The starting design is a 93-residue helical minibinder set against a YtkA-like domain-containing protein from Vineibacter terrae.

Target sequence: MTQLTAVLATAITLLSVPAWAQGTRQRVDLDCQPADAALAYLCTVRIADAAGKPIEGTDLTLSAEMPSMPMAHSVQPVRAMPVAGQPGAYQGRIELEMTGEWAVKVQVKGPRPDIVVRKLDFQPDKVTPAATR

Starting binder: SREEGYSKFIDFLIEELEPLLEDEDYERLKAYKEMLGGELSEEAVKDMLELMVDLLKDKLSNPEAKQAYQIIAAMRQNPKIFEKAFENWKKMQ

Predicted complex (target, then binder):
Amino acid sequence: MTQLTAVLATAITLLSVPAWAQGTRQRVDLDCQPADAALAYLCTVRIADAAGKPIEGTDLTLSAEMPSMPMAHSVQPVRAMPVAGQPGAYQGRIELEMTGEWAVKVQVKGPRPDIVVRKLDFQPDKVTPAATR
Amino acid sequence: SREEGYSKFIDFLIEELEPLLEDEDYERLKAYKEMLGGELSEEAVKDMLELMVDLLKDKLSNPEAKQAYQIIAAMRQNPKIFEKAFENWKKMQ
Repeated sequence: MTQLTAVLATAITLLSVPAWAQGTRQRVDLDCQPADAALAYLCTVRIADAAGKPIEGTDLTLSAEMPSMPMAHSVQPVRAMPVAGQPGAYQGRIELEMTGEWAVKVQVKGPRPDIVVRKLDFQPDKVTPAATR
Repeated sequence: SREEGYSKFIDFLIEELEPLLEDEDYERLKAYKEMLGGELSEEAVKDMLELMVDLLKDKLSNPEAKQAYQIIAAMRQNPKIFEKAFENWKKMQ
């Protein structure tokens, strides 16, 4: 942390903290729930622009990997497909090798390329945010 | 090259932010940086700084995160501040 201030060399030390208008990007939310088979999960991505308008017609992929196992296999990427009647919602089915903590990545191809990562605890009956580390 | 230097400087910033961010936000910065590659244009640098600001804006109750936010935001808004910070960092290497 202290190296960051050394790099700046204290040339400009007091800036007003903007309460409102520092760079905003599209918002990407991810939620997963158990599907109808063991180790299968249905993940829903909701994407909107900075103003909250749903973004349609984009190309999204879902992938996952276990951060606790350095040589663990990744889940192959799957495309999330638009959900009929829900603008900005996309859904994909992932099949995991086991329960537990996984890092799920959402890759957004446009309109602005992005990657969003969620660490989730996948259990047979529920998916919850991973414990803080 | 300058673009390679920018890439390494951004890696430095990501690592300085690691203790201030939740694991998934830190992993997002690393994954996004990897997508951009080992040579960063000025536009890619601005994009990385914008993401850093966005991830810090909800952590301002932590004084260290607030300080980092102010520094990153200044570099994002003023290319001369960014270039000065980059040159200072290079001297520290």

The binder's helices 1, 4 and 5 gather around the target's hydrophobic N-terminal helix, especially its Val7. Binder helix 2 lies along the target strand from Asp114 to Lys119, while helix 3 offers acidic side chains to the target's Arg25 and Arg112. All structures and binding effects here are a model's predictions, presumably reasonable but never measured. Every mutation is in the binder, and each mutant is compared with the parent, the best design so far.

After Q77E+N88A, the binder is predicted to bind about as before. Asn88, in helix 5, loses its hydrogen bond to the backbone of target Val7, and alanine only grazes that residue. Position 77 gives up a marginal touch on target Gln22. The hydrogen bond seems dispensable, though new backbone bonds to target Arg133 may compensate. The parent stays.

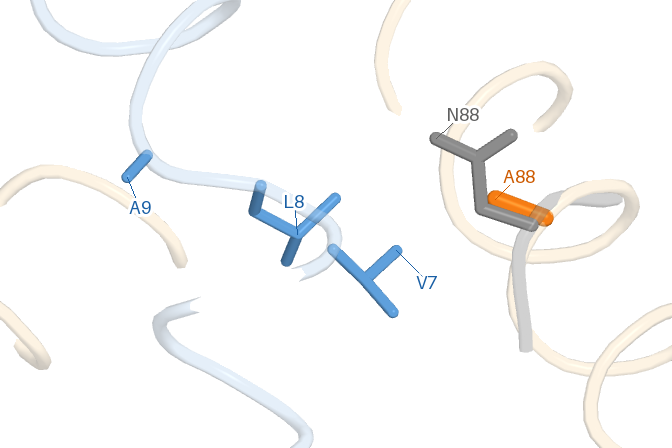
N88A beside target Val7, Leu8 and Ala9, with the old side chain gray, the new one orange and target residues blue. Throughout, dashed lines are the polar contacts of just the one model drawn; a bond that most other predictions lack is treated as absent in the text.

The F12W mutant's modelled engagement with the target remains steady. Phe12, in helix 1, already rests against target Gln3 and Val7. The larger tryptophan ring also reaches target Leu4, but to no evident benefit, and is not kept.

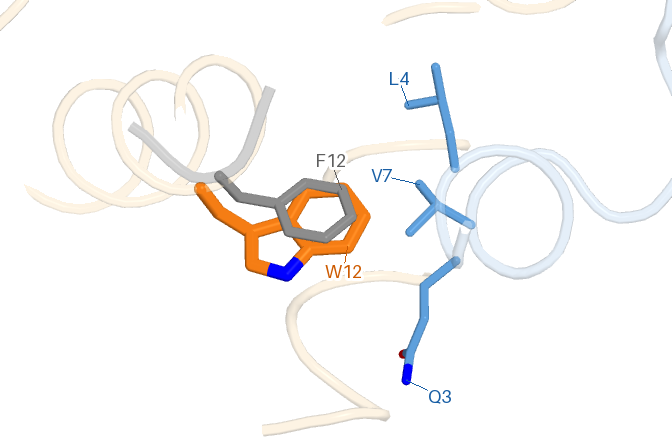
F12W with target Gln3, Leu4 and Val7.

The predicted change in binding for E27L is a large increase. Glu27, in helix 2, only brushes target Val117, whereas leucine settles against target Lys119, and binder Leu21 gains a backbone hydrogen bond to target Arg133. A lysine has a long hydrocarbon stem beneath its charge, and leucine plausibly covers it without the cost of partly burying a carboxylate. This mutant becomes the parent.

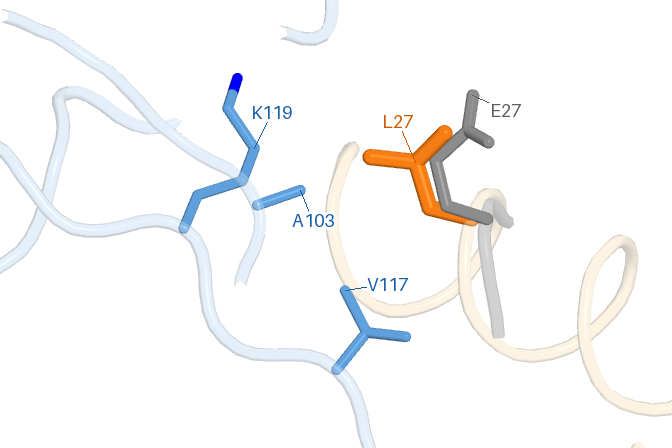
E27L with target Ala103, Val117 and Lys119.

For P19D+R28V, the computed verdict is much weaker binding than the parent's. Arg28, in helix 2, forms a salt bridge with target Asp114 and a hydrogen bond to the backbone of target Ile115. Valine keeps only the nonpolar contacts with target Val116 and Val117, and binder Leu27 slips off Lys119. These losses probably outweigh the backbone bond from the new Asp19 to target Arg133. Both mutations are dropped.

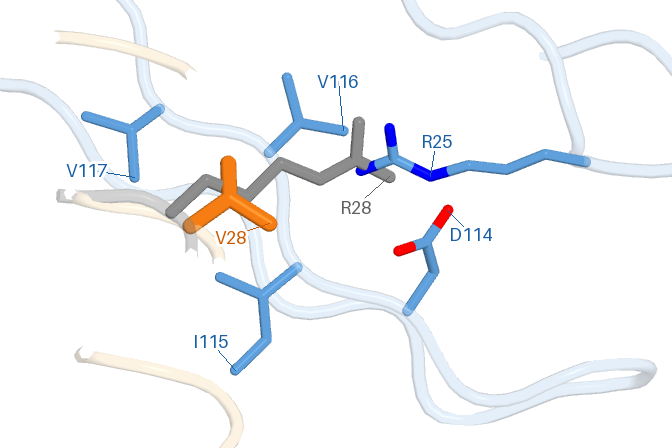
R28V with target Arg25 and Asp114 through Val117.

After R28E+K84E, the binder is expected to bind more tightly. Arg28 pairs with target Asp114 but also sits near the like charge of target Arg25. Glutamate turns that repulsion into salt bridges with target Arg25 and Arg118, and hydrogen-bonds to the backbone of target Val117. Binder Asp47 and Glu24 lose their bridges to those arginines. Position 84 only skims the target with either residue, so Glu28 is the likelier cause. Both mutations are carried forward.

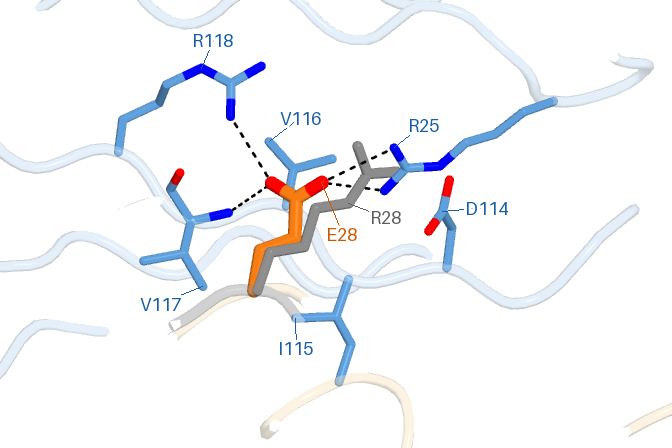
R28E with target Arg25 and Asp114 through Arg118.

The Y32K+M35L+R76Y+N88A mutant's predicted engagement intensifies. In helix 2, Lys32 turns a tyrosine's simple contact with target Asp114 into a salt bridge, despite lying near target Arg25. Leu35 keeps methionine's contacts with target Pro113 through Ile115 and adds Gln107. In helix 4, Tyr76 meets target Trp20 where arginine had no lasting partner. Ala88 still touches target Val7, without the hydrogen bond, and binder Glu50 moves from target Arg112 to Gly23 and Thr24. The credit cannot be divided, and the whole set enters the parent.

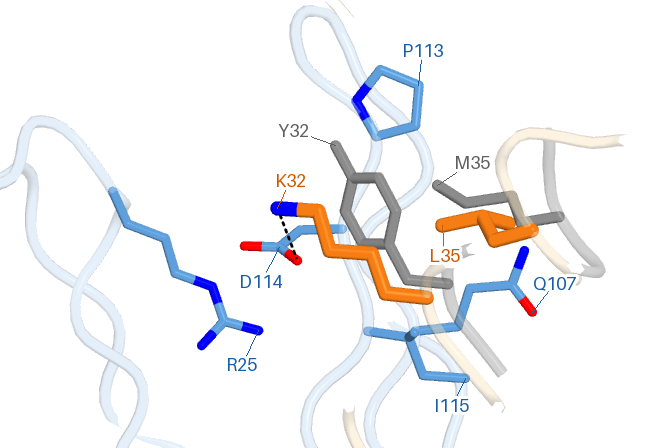
M35L and Y32K with target Arg25, Gln107, Pro113, Asp114 and Ile115.

Q77R brings no real change in computed binding. Glutamine and arginine both lean on target Pro18 from helix 4, and the new charge finds no partner, which suggests a tolerant position. The parent keeps Gln77.

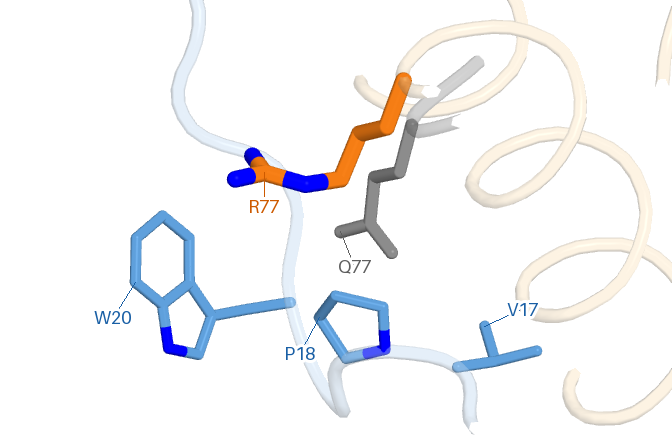
Q77R with target Val17, Pro18 and Trp20.

For E28R+Y76R+I81V+M92Q, predicted binding is greatly weakened relative to the parent. Arg28 regains target Asp114, but gives up the bridges to target Arg25 and Arg118 and again faces a like charge. Arg76 lets go of target Trp20. In helix 5, the shorter Val81 hardly reaches target Leu15, and polar Gln92 withdraws from target Ala6 and Val7. Charge pairing and hydrophobic cover suffer together, so either could be responsible. None is kept.

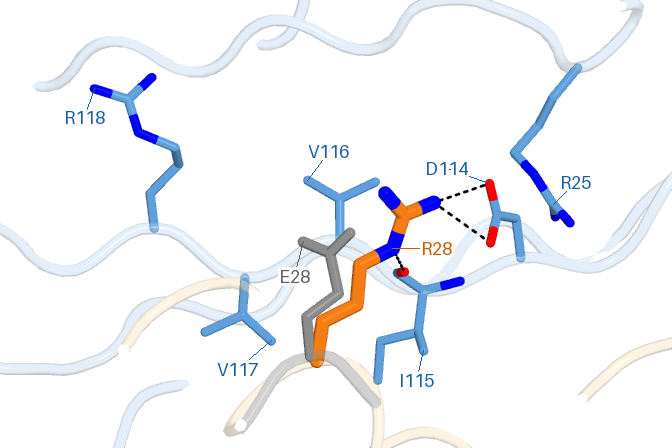
E28R with target Arg25 and Asp114 through Arg118.

After E28D+E84Q, the binder is expected to bind far more loosely. The model cannot place it reliably, so there are no new contacts to read. Aspartate has glutamate's charge but is one methylene shorter, and may fail to span target Arg25, Arg118 and the Val117 backbone. That is only an inference, since the peripheral position 84 changes too. The parent stands.

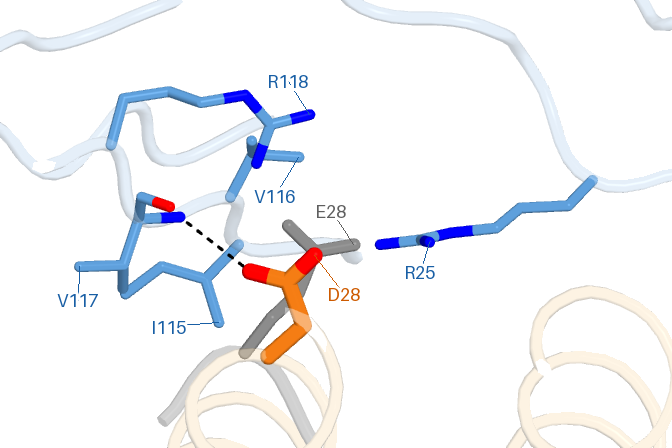
E28D with target Arg25 and Ile115 through Arg118.

The E22Q+Q67F mutant's modelled engagement holds level. In helix 4, phenylalanine trades Gln67's hydrogen bond to target Thr5 and contact with Met1 for a nonpolar contact with Thr5. Loop residue 22 loosens its touch on target Thr132. The exchanges appear to matter little, and neither is adopted.

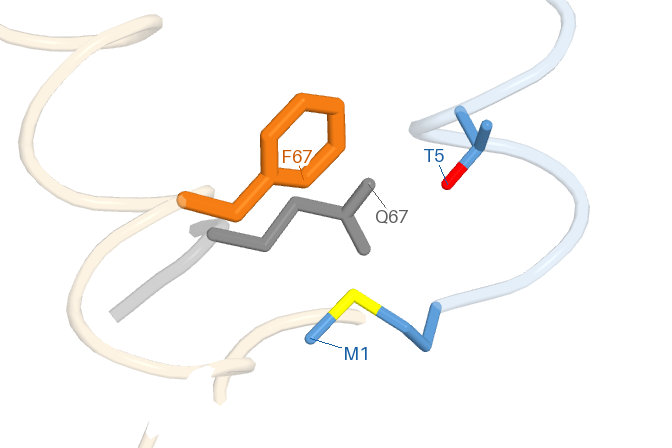
Q67F with target Met1 and Thr5.

The predicted effect of E84K on binding is essentially nil. Either side chain only grazes the target near Ala11. This isolated reversal supports the idea that R28E drove the earlier gain from R28E+K84E, and that E28D is the damaging half of E28D+E84Q. Glu84 remains in the parent.

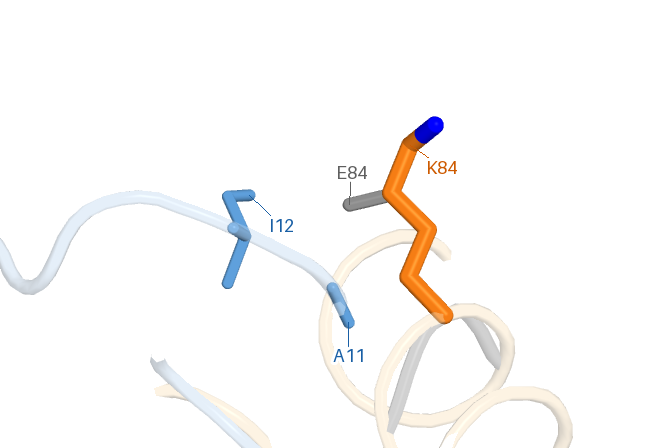
E84K with target Ala11 and Ile12.

For F9L+L35R+E50T+A88N, the computed verdict is a steep decline from the parent. Leu9 cannot hold the contact Phe9 makes with target Val7. Arg35 only skims the patch around target Ile115 that leucine covers, and a charged group probably suits it poorly. Thr50 touches target Trp20 but loses glutamate's hydrogen bonds to target Thr24 and the Arg25 backbone. Asn88 recovers its bond to the Val7 backbone, evidently not enough to compensate. The set is discarded.

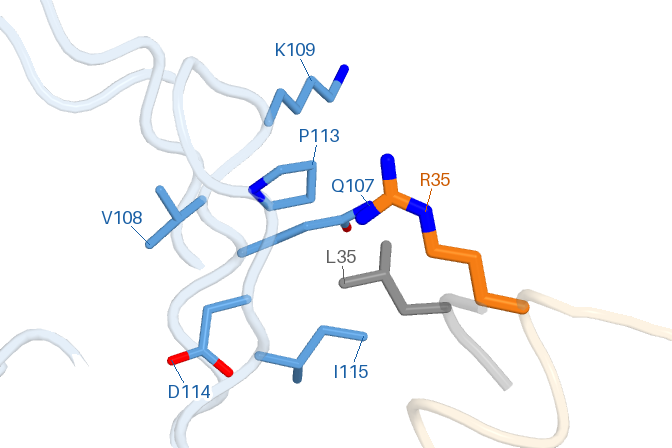
L35R with target Gln107 through Lys109 and Pro113 through Ile115.

After F9T+E24L+L27I+I81L, the binder is predicted to bind more loosely. Thr9 leaves target Val7, as does binder Trp89. Leu24 lacks glutamate's hydrogen bond to the backbone of target Lys119, and the beta-branched Ile27 moves from target Pro67 and Lys119 to Val117. Binder Asp23 also loses its bridge to Lys119. Leu81 keeps target Leu15 and adds Ala11, so the harm more plausibly lies around Val7 and Lys119. The parent is unchanged.

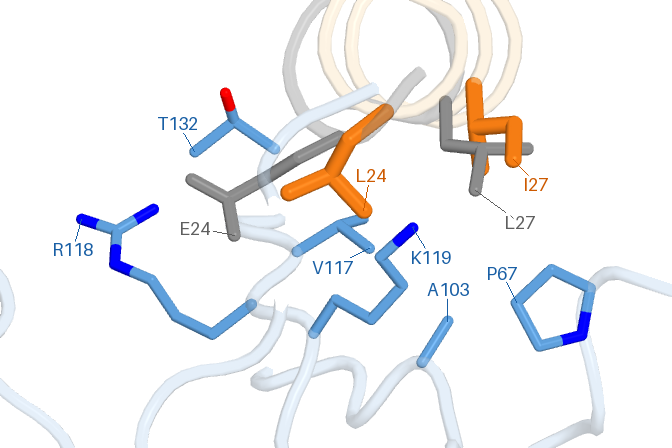
E24L and L27I with target Pro67, Ala103, Val117 through Lys119 and Thr132.

With F12W made in the current parent, modelled engagement remains steady. Phenylalanine here already touches target Gln3, Leu4 and Val7. Tryptophan adds a hydrogen bond to Gln3, yet either aromatic ring seems sufficient, and Phe12 stays.

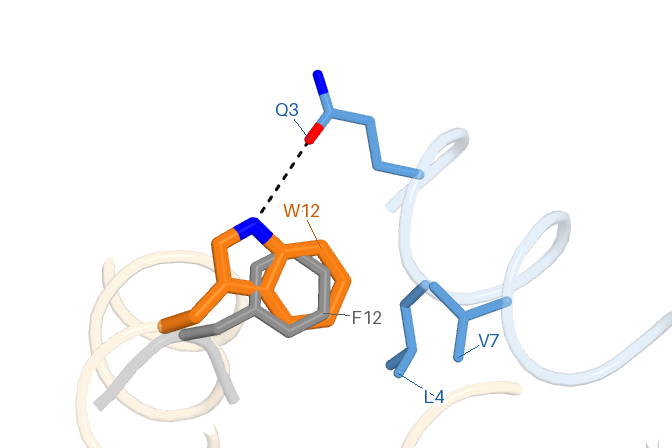
F12W in the current parent, with target Gln3, Leu4 and Val7.

The expected change in binding for E16K+K46E+D47E+I71L is negligible. Lys16 gives up glutamate's hydrogen bond to the backbone of target Met1, Glu47 loses aspartate's bridge to target Arg112, and Leu71 leaves target Leu4 and Leu8. Position 46 has no stable contact either way. The contacts do not explain why these losses cost so little. The parent is retained.

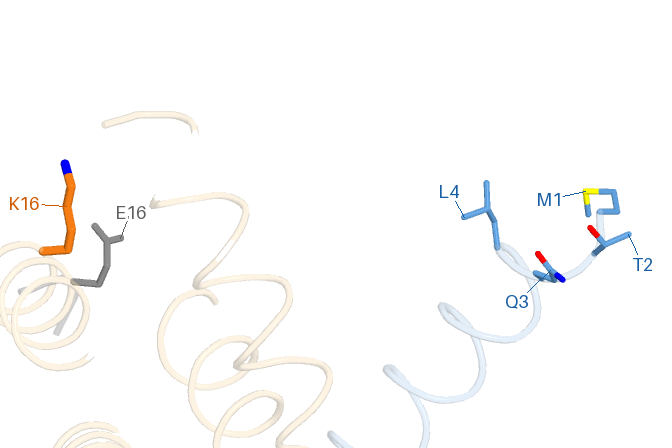
E16K with target Met1 through Leu4.

For D23W+E24Y+D47I+N78I, predicted binding falls far below the parent's. Trp23 finds target Pro67 and Ala103 but forfeits aspartate's salt bridges to target Lys119 and Arg133. Tyr24 still touches Lys119 without bonding to its backbone, and Ile47 abandons target Arg112. Loop position 78 stays out of contact. Since the Arg112 bridge was just lost without apparent cost, the acids at 23 and 24 are the stronger suspects. Nothing is carried forward.

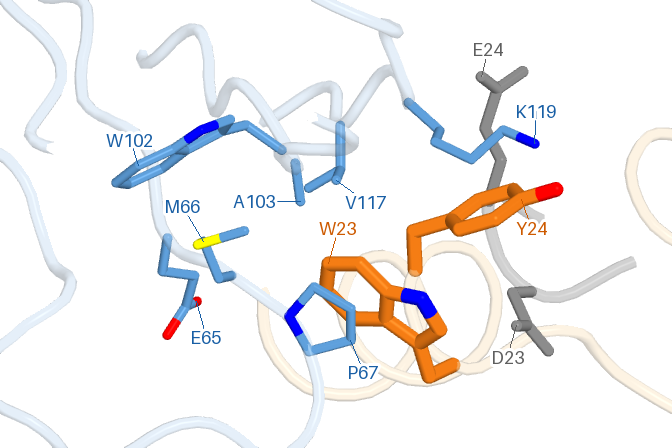
E24Y and D23W with target Pro67, Ala103, Val117, Lys119 and their neighbours.

After L13F+E16A+E28V+L35I, the binder is expected to bind much more loosely. Phe13 and Ala16 both touch target Leu4, though the bond to the Met1 backbone goes. Val28 lies against target Ile115 through Val117 but cannot pair with the arginines. Ile35 retains only Ile115, and binder Lys32 loses its bridge to target Asp114. As with the earlier valine at 28, nonpolar contact seems a poor substitute for polar bonds, although neither mutant isolates it. The parent stays.

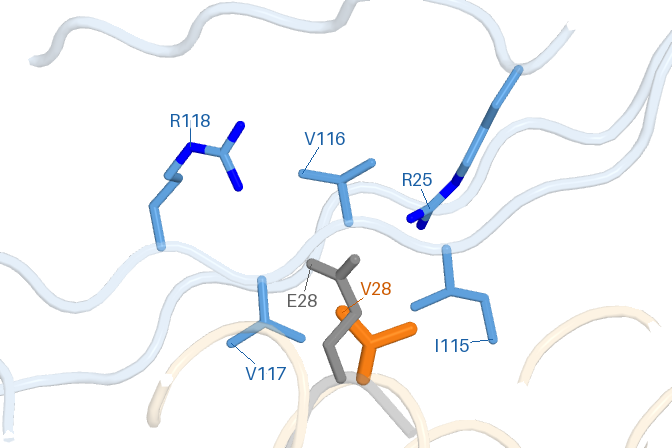
E28V with target Arg25 and Ile115 through Arg118.

The best design overall is E27L+R28E+Y32K+M35L+R76Y+K84E+N88A. It is predicted to bind far better than the starting design, with a confidently modelled interface.

Final binder: SREEGYSKFIDFLIEELEPLLEDEDYLELKAKKELLGGELSEEAVKDMLELMVDLLKDKLSNPEAKQAYQIIAAMYQNPKIFEEAFEAWKKMQ

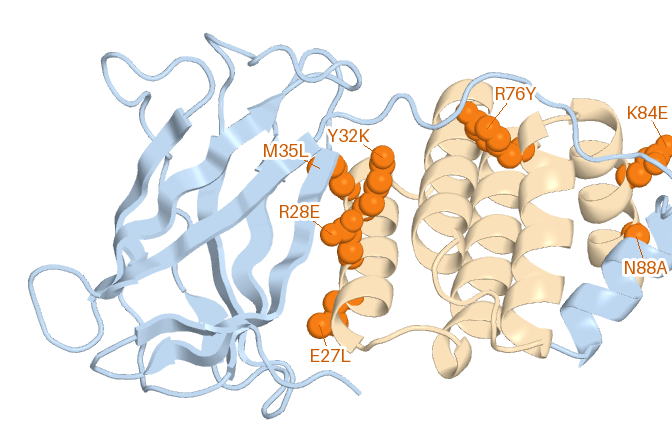
The whole final complex, with the target pale blue, the binder pale orange and side chains that differ from the start as orange spheres.

The predictions favor a binder whose helix 2 matches both the charges and the nonpolar surface of the target strand. The clearest preferences are leucine at binder position 27, against target Pro67 and Lys119, and glutamate at 28, reaching target Arg25 and Arg118. With less certainty, because they changed only in groups, the predictions favor acids at 23 and 24 near target Lys119, lysine at 32 for target Asp114, and leucine at 35 over target Ile115. The same caution applies to Glu50 at target Thr24, Tyr76 at target Trp20, and hydrophobic cover of the target's N-terminal helix by Phe9, Met92 and isoleucine or leucine at 81.

Binder position 12 accepts phenylalanine or tryptophan, and 67, 77 and 84 look tolerant. The predictions argue against arginine, valine or aspartate at 28, a charge or beta-branching at 35, smaller side chains at 9, and trading the acids at 23 and 24 for hydrophobic bulk.